Q: What is the target, and where does the binder sit?

A: It is a histidine kinase/HSP90-like ATPase domain-containing protein from Streptomycetaceae. A 73-residue minibinder lies against its strands and neighbouring loops. All structures and all gains or losses in binding here are computed, with no experimental confirmation.

Q: The target sequence is: MTATTFGTGPAADLSAQFPVLPAPRPGLFLRQRLGGITAHLTADQETVHTVRSLALTVLVAHGVDLETAESAQLVLSELIGNAVRAGGEHVPLVVEVHRAEHDAVVTVHDPLADVGPRRTGTAPDSDEAESGRGLVLLDVLAPGWTVSPSAIGKRIRCRIPAAS

The starting binder is: SEEEYEKAEKIFEKYGKVFRKKWKNGELKPENIYKFMYLYDDFDDDDDGEDDYIENMPETLEELEEFLKEIAA

This is the structural model for those sequences.
């Protein structure tokens, strides 16, 4: 009966305090960051599954409530799915998932500056799937999400607010 | 050094355009774009520890440009 091992009733399960990061391998490199992880991946079914699973586990281990962590996982899945649809299988991505106060933050950097979710794209000028269900999801789960340019592509940053 | 940061950023911008064009044309392996993105995010990150995914990480502006030119080929 050691329910007091750091977990005097926190939502976070202390048995999940051991989010063991998989060893680096071609197409997947993970590192620990303050409040979360950064994942450098070449997207395929296995690497995406691993990163989605770790996103949930890592956020919960850092004290994000489960519902918020599940929402972050769903947002992450949508962002990666959008990048894969536009850039194809094996598109390289950088994913950041971390806690900010009580919120979860998910950022996906992809090399597709001209495609993917855009708030400023005019309705018919973009031939990409900008009408995707992902924009609705992002507006609901991460209102105020942003897209910023990078030297090779774009970063899509989503902050998923916790119920406070 | 702010001067080195600005020079590095210009190098990334220069090769970012090259990588984007070649990527759209199918002329780059995804691993080379991955290496660019790894270096770029690492450069933009204020972190002292470098867990090297990439062996022989460039340490100078000259090495950075040589590395980017090589993987853009």

How do they meet?

A: The binder's first helix rests on target loops around Leu112 and Ile152. Its second crosses target Pro92, Val94 and His109, while binder aspartates pair with target Arg31, Arg33 and Arg155. Each step changes the parent sequence, meaning the best binder so far.

Q: What comes of Phe19→Ile + Asp41→Tyr + Asp44→His?

A: Phe19 touches target Ile152. Both aspartates pair with target Arg155, and Asp41 also meets Val94 and His109. The step is predicted to improve binding and becomes the parent sequence. Ile19 and His44 make no lasting contact, but Tyr41 spreads over target Thr38, His40, Val94 and His109 and hydrogen-bonds to Glu96, perhaps outweighing the lost salt bridges.

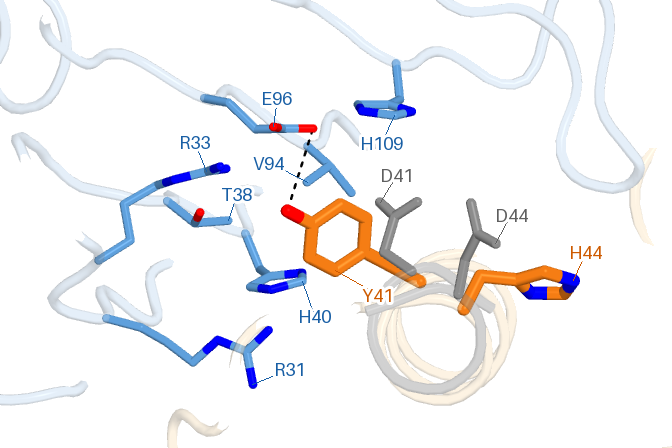
Asp41→Tyr + Asp44→His near target Val94, Glu96 and His109, with old side chains gray, new ones orange and target residues blue. The close-ups each come from a single predicted structure, whose polar contacts are dashed; the text counts only contacts that most of the models share.

Q: And Lys35→Ala + Met37→Tyr + Tyr41→Asp?

A: Lys35 has no regular partner, Met37 nestles among target Pro92, Val94, Pro111 and Ile152, and Tyr41 holds the patch just described. This variant is inferior by the score. It cannot be placed reliably, so crowding by Tyr37 is only a guess.

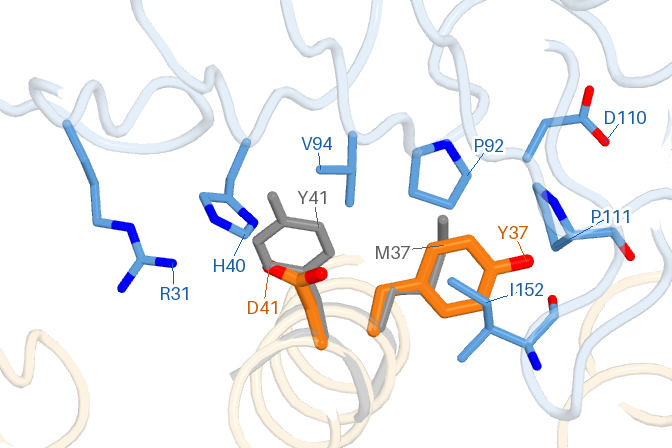
Met37→Tyr + Tyr41→Asp laid onto the parent's pose, by target Pro92, Val94 and Pro111.

Q: What about Tyr40→Val + Tyr41→Leu + Asp47→Glu?

A: Tyr40 lies along target Ser150 to Ile152, Tyr41 bonds to target Glu96, and Asp47 grazes target Gln32 and Arg33. The result is superior by the score and is carried forward. The binder shifts: Val40 touches target Ala151 and Ile152, Leu41 meets Val94, His109 and Ile152, and Glu47 reaches Arg33. Leucine plausibly suits that partly nonpolar patch, though its effect is not isolated.

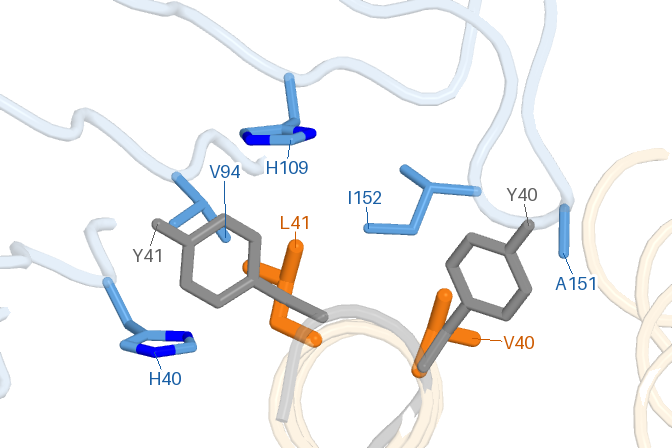
Tyr41→Leu + Tyr40→Val by target Val94, His109 and Ile152, with the old binder laid onto the new pose.

Q: How does Leu41→Ala + Glu47→Asp + Asp51→Glu fare?

A: Leu41 and Glu47 have those new contacts, and Asp51 skims target Arg31. Predicted binding is greatly impaired. No dependable pose emerges, but alanine may be too small to cover target Val94.

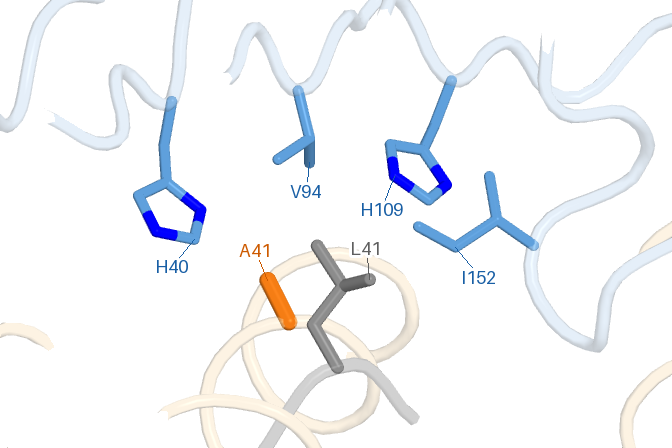
Leu41→Ala beside target Val94, His109 and Ile152.

Q: And Val40→Tyr + Leu41→Asp + Asp45→Ala + Glu47→Asp?

A: Val40 and Leu41 share target Ile152, Asp45 pairs with target Arg31, and Glu47 touches target Arg33. This is superior by the score, giving a new parent sequence. The pose moves again. Tyr40 hydrogen-bonds to the backbone of target Ala151, and Asp41 bonds to target His109 and Arg155, despite the like charge of nearby Glu96. Asp47 pairs with target Arg33, which Ala45 only brushes. These polar links may explain the gain.

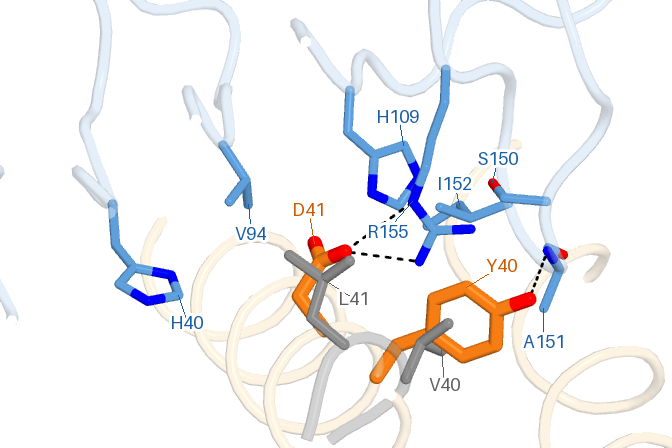
Leu41→Asp + Val40→Tyr among target His109, Ala151 and Arg155.

Q: What does Glu13→Ile + Ile19→Tyr + Asp42→Thr + Tyr53→Ser do?

A: The old residues meet target Ala151, Ile152, Arg31 and Phe29, respectively. The step is predicted to impair binding sharply. Ile13 keeps its contact, but Tyr19 hardly reaches its partner, Thr42 trades a salt bridge for a hydrogen bond, and Ser53 leaves target Phe29. The losses probably add up.

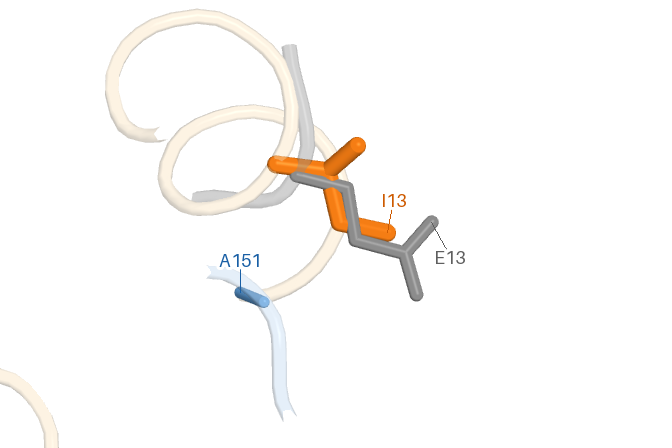
Glu13→Ile next to target Ala151.

Q: And Phe12→Arg + Tyr15→Phe + Asn32→Gln + Met37→Tyr?

A: Phe12 grazes target Ala151, Tyr15 and Asn32 lack stable partners, and Met37 sits against target Pro92, Val94 and His109 to Pro111. By the score, the variant is far inferior. Its placement is uncertain, but suspicion falls on replacing Met37, the only well-engaged residue changed.

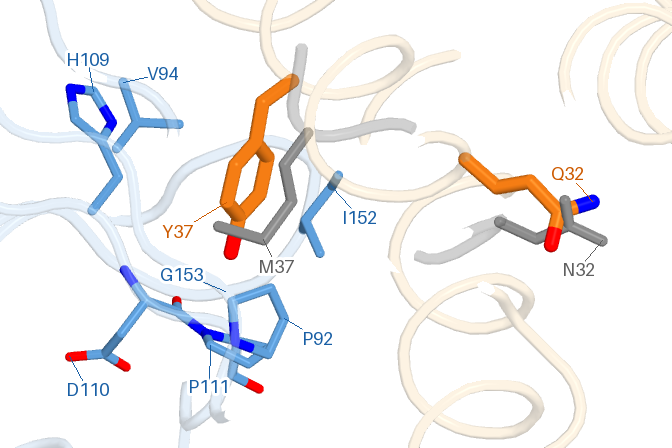
Met37→Tyr + Asn32→Gln near target Pro92, Val94 and Pro111.

Q: What about Ile33→Gln + Tyr38→Phe + Asp41→Glu?

A: Ile33 touches target Pro92, Pro111 and Ile152, Tyr38 touches target Phe29 and His40, and Asp41 links target His109 and Arg155. Binding is predicted to be impaired. Phe38 keeps both partners, but Gln33 loses target Ile152. Glu41 turns toward target Arg33 and His40 while staying near Glu96, so it may give up useful bonds without escaping repulsion.

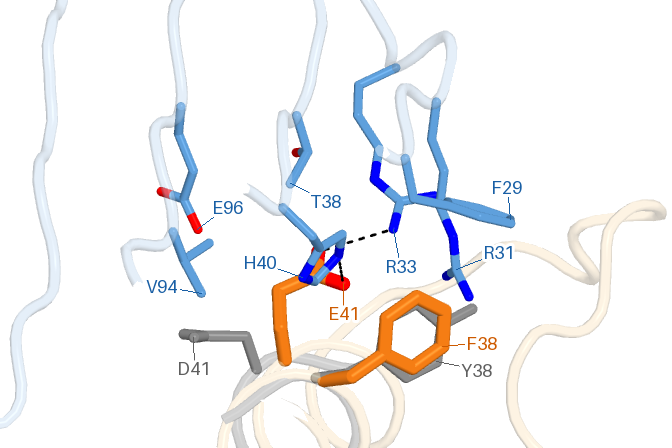
Asp41→Glu + Tyr38→Phe with target Phe29, Arg33, His40 and Glu96.

Q: And Phe12→Arg + Met37→Tyr + Ala45→Asp?

A: Phe12 and Ala45 only skim target Ala151 and Arg33, while Met37 covers the patch around target Pro92. This one is far inferior by the score and has no trustworthy pose. A rigid ring may not fit where flexible methionine does.

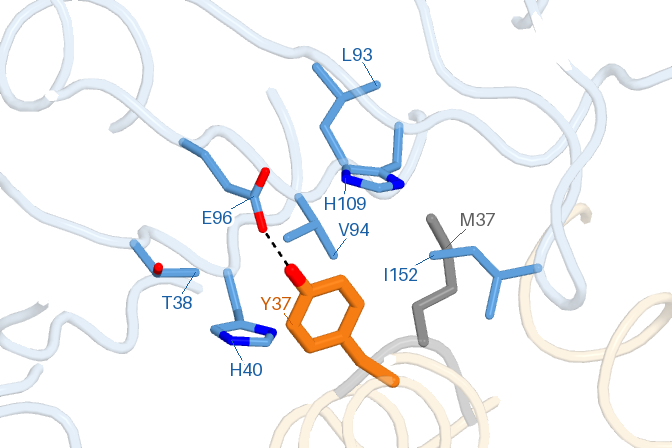
Met37→Tyr by target Leu93, Val94 and His109.

Q: How about Asp41→His + His44→Trp + Gly49→Trp?

A: Asp41 pairs with target Arg155, His44 brushes it, and Gly49 has no regular contact. The changes are predicted to impair binding heavily. His41 bonds to target Glu96, Trp44 finds no partner, and Trp49 touches target Gln32. The salt bridge goes, and binder Ile19 and Ile33 lose packing, though this may not explain so large a drop.

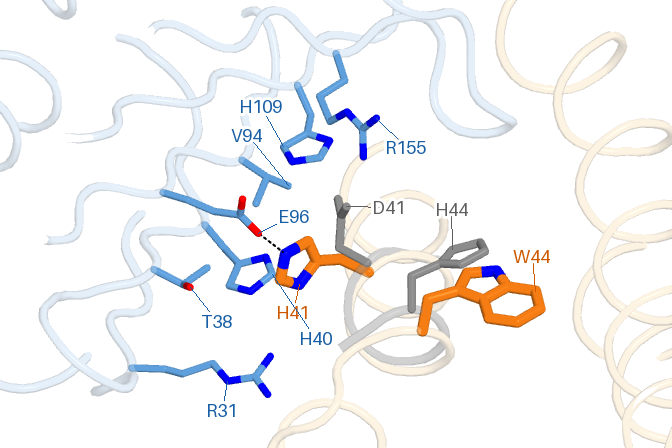
Asp41→His + His44→Trp near target Glu96, His109 and Arg155.

Q: And Asp41→Tyr + His44→Glu?

A: Again, Asp41 bonds to target His109 and Arg155, with His44 grazing the latter. The pair is inferior by the score. Tyr41 regains its broad patch and bonds to target Thr38 and Glu96, while Glu44 holds nothing. Binder Glu13, Ile19 and Ile33 lose contacts, possibly offsetting the ring's packing.

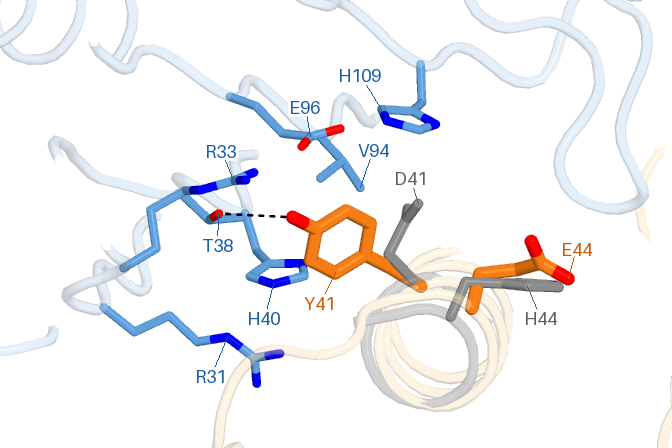
Asp41→Tyr + His44→Glu beside target Thr38, Val94 and Glu96.

Q: What happens with Ile19→Thr + Glu50→Phe?

A: Ile19 rests on target Ile152, and Glu50 just reaches target Arg31. This is predicted to impair binding. Thr19 keeps the contact, but its more polar side chain may suit it less. Phe50 merely grazes target Gln32.

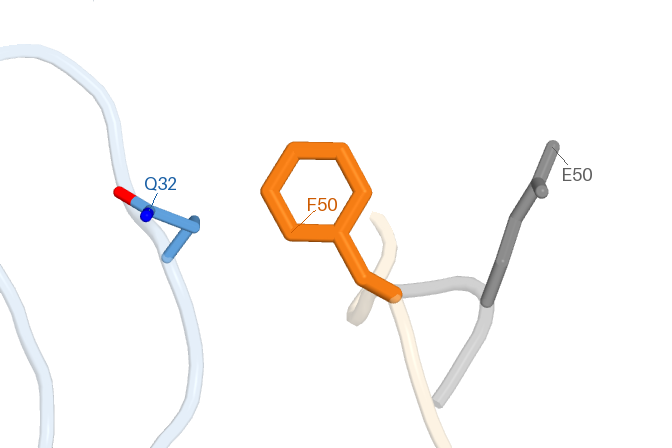
Glu50→Phe near target Gln32.

Q: And Phe12→Arg + Met37→Tyr + Asp42→Tyr?

A: Phe12 skims target Ala151, Met37 lies on the target's Pro92 patch, and Asp42 pairs with target Arg31. The score marks it far inferior. Without a reliable pose, contacts cannot say why.

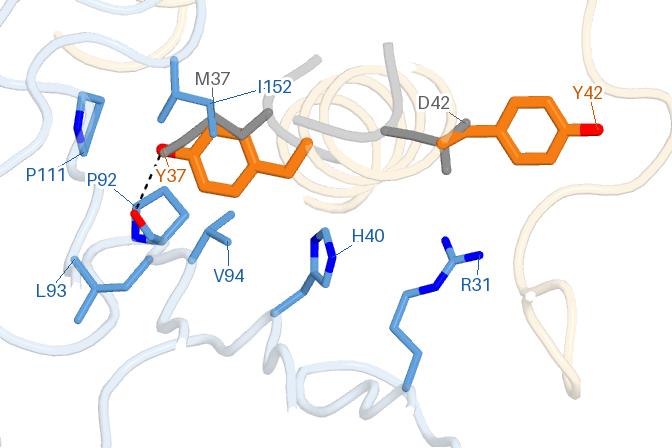
Met37→Tyr + Asp42→Tyr with target Arg31, Pro92 and Val94.

Q: What of Ile33→Leu + Met37→Tyr + Asp42→Tyr?

A: Ile33 and Met37 share target Pro92 and Pro111, and Asp42 has its salt bridge. Predicted binding is severely impaired, and the pose is unresolved. Phe12 is intact here, which points further toward Tyr37 as the recurring problem.

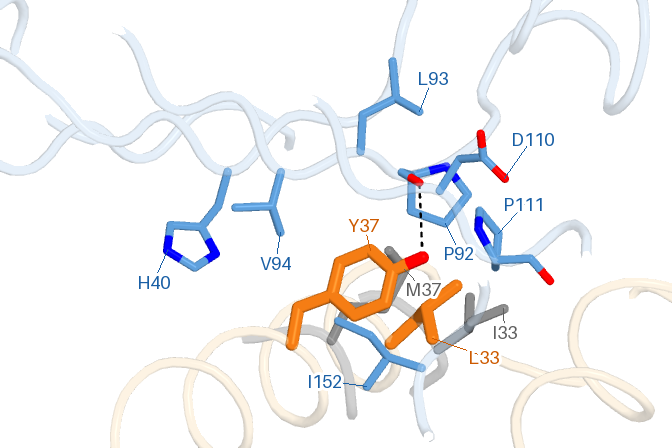
Met37→Tyr + Ile33→Leu by target Pro92, Pro111 and Ile152.

Q: And Asp41→Tyr + Asp42→Tyr?

A: These aspartates form salt bridges with target Arg155 and Arg31, respectively. The step is predicted to improve binding and becomes the parent sequence. Tyr41 covers target His40 and Val94 and hydrogen-bonds to Glu96 and His109, while Tyr42 has no lasting contact. Removing a negative charge beside target Glu96 may help. Yet Tyr41 lost ground when paired with Glu44, so the accompanying change matters, for reasons the contacts leave unclear.

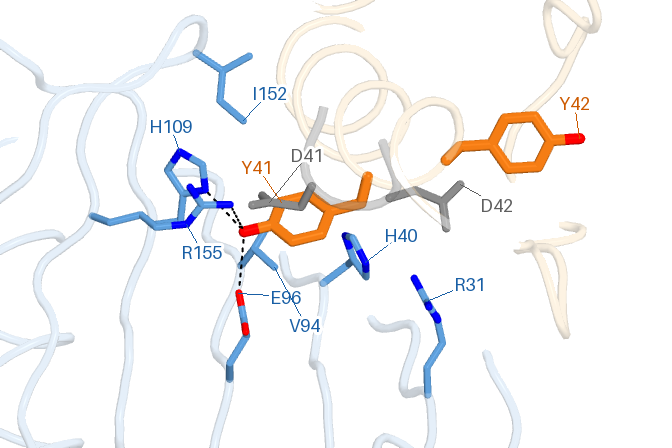
Asp41→Tyr + Asp42→Tyr among target Arg31, Glu96, His109 and Arg155.

Q: How does Trp23→Leu + Lys24→Tyr + Ile33→Arg do?

A: Trp23 spans target Gly87, Val91, Pro92, Pro111 and Leu112. Lys24 brushes target Leu112 and Asp114, and Ile33 touches target Pro92. It is far inferior by the score, with no settled placement. Losing the large ring and adding charge could both disturb this nonpolar patch.

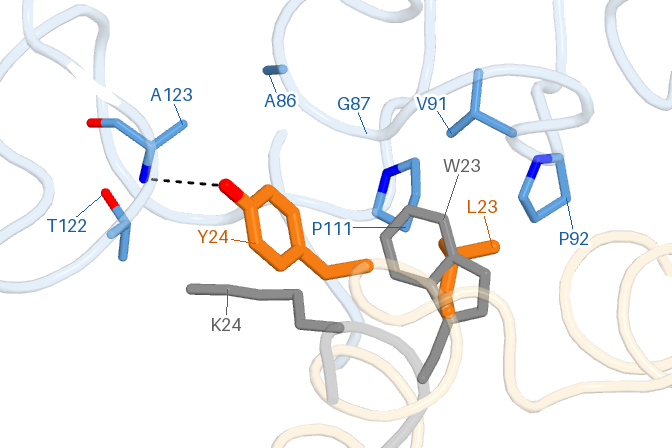
Trp23→Leu + Lys24→Tyr near target Gly87, Val91 and Pro92.

Q: And Trp23→Tyr + Tyr38→Met?

A: Trp23 covers that same patch, and Tyr38 lies against target Phe29 and His40. The pair is predicted to impair binding greatly. No pose is dependable, but reduced aromatic surface at either position is a plausible cause.

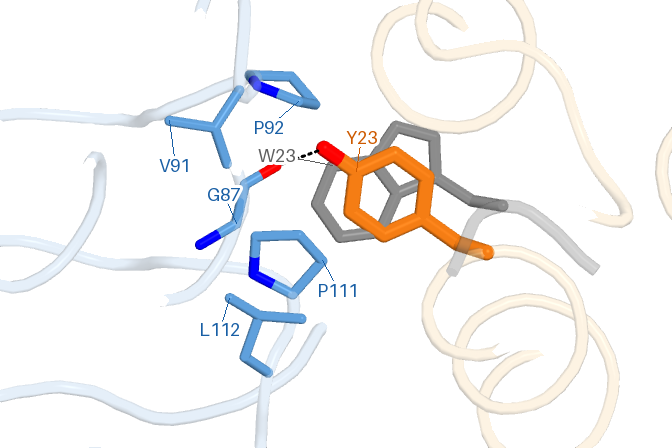
Trp23→Tyr beside target Val91, Pro92, Pro111 and Leu112.

Q: Which design is best overall?

A: The one carrying Phe19→Ile + Asp41→Tyr + Asp42→Tyr + Asp44→His + Asp45→Ala. It is far superior to the start by the score, and its interface is confidently predicted.

Its sequence is: SEEEYEKAEKIFEKYGKVIRKKWKNGELKPENIYKFMYLYYYFHADDDGEDDYIENMPETLEELEEFLKEIAA

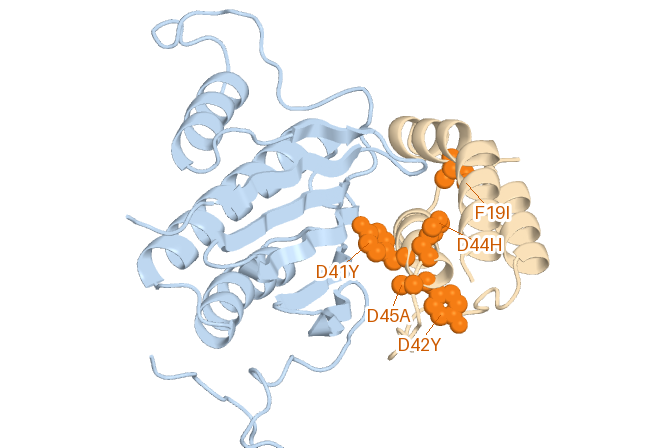
The whole final complex, with the target pale blue, the binder pale orange and side chains that differ from the start as orange spheres.

Q: So what does this target want from a binder?

A: The predictions favor a nonpolar core: broad Trp23 on the target's loops, Ile33 on target Pro92, and flexible Met37 by target Val94 and Pro111. Around it, binder Tyr34 and Tyr38 meet target His40, while binder Phe12, Arg20, Phe36 and Tyr40 gather on target Ile152. At binder position 41, tyrosine, leucine and aspartate each appear in improved designs, depending on the other changes; the best uses tyrosine to combine packing with hydrogen bonds to target Glu96 and His109. The predictions disfavor variants with tyrosine at binder position 37, smaller residues at 23, polar or charged ones at 33, and alanine, histidine or glutamate at 41, although none of these changes appears alone.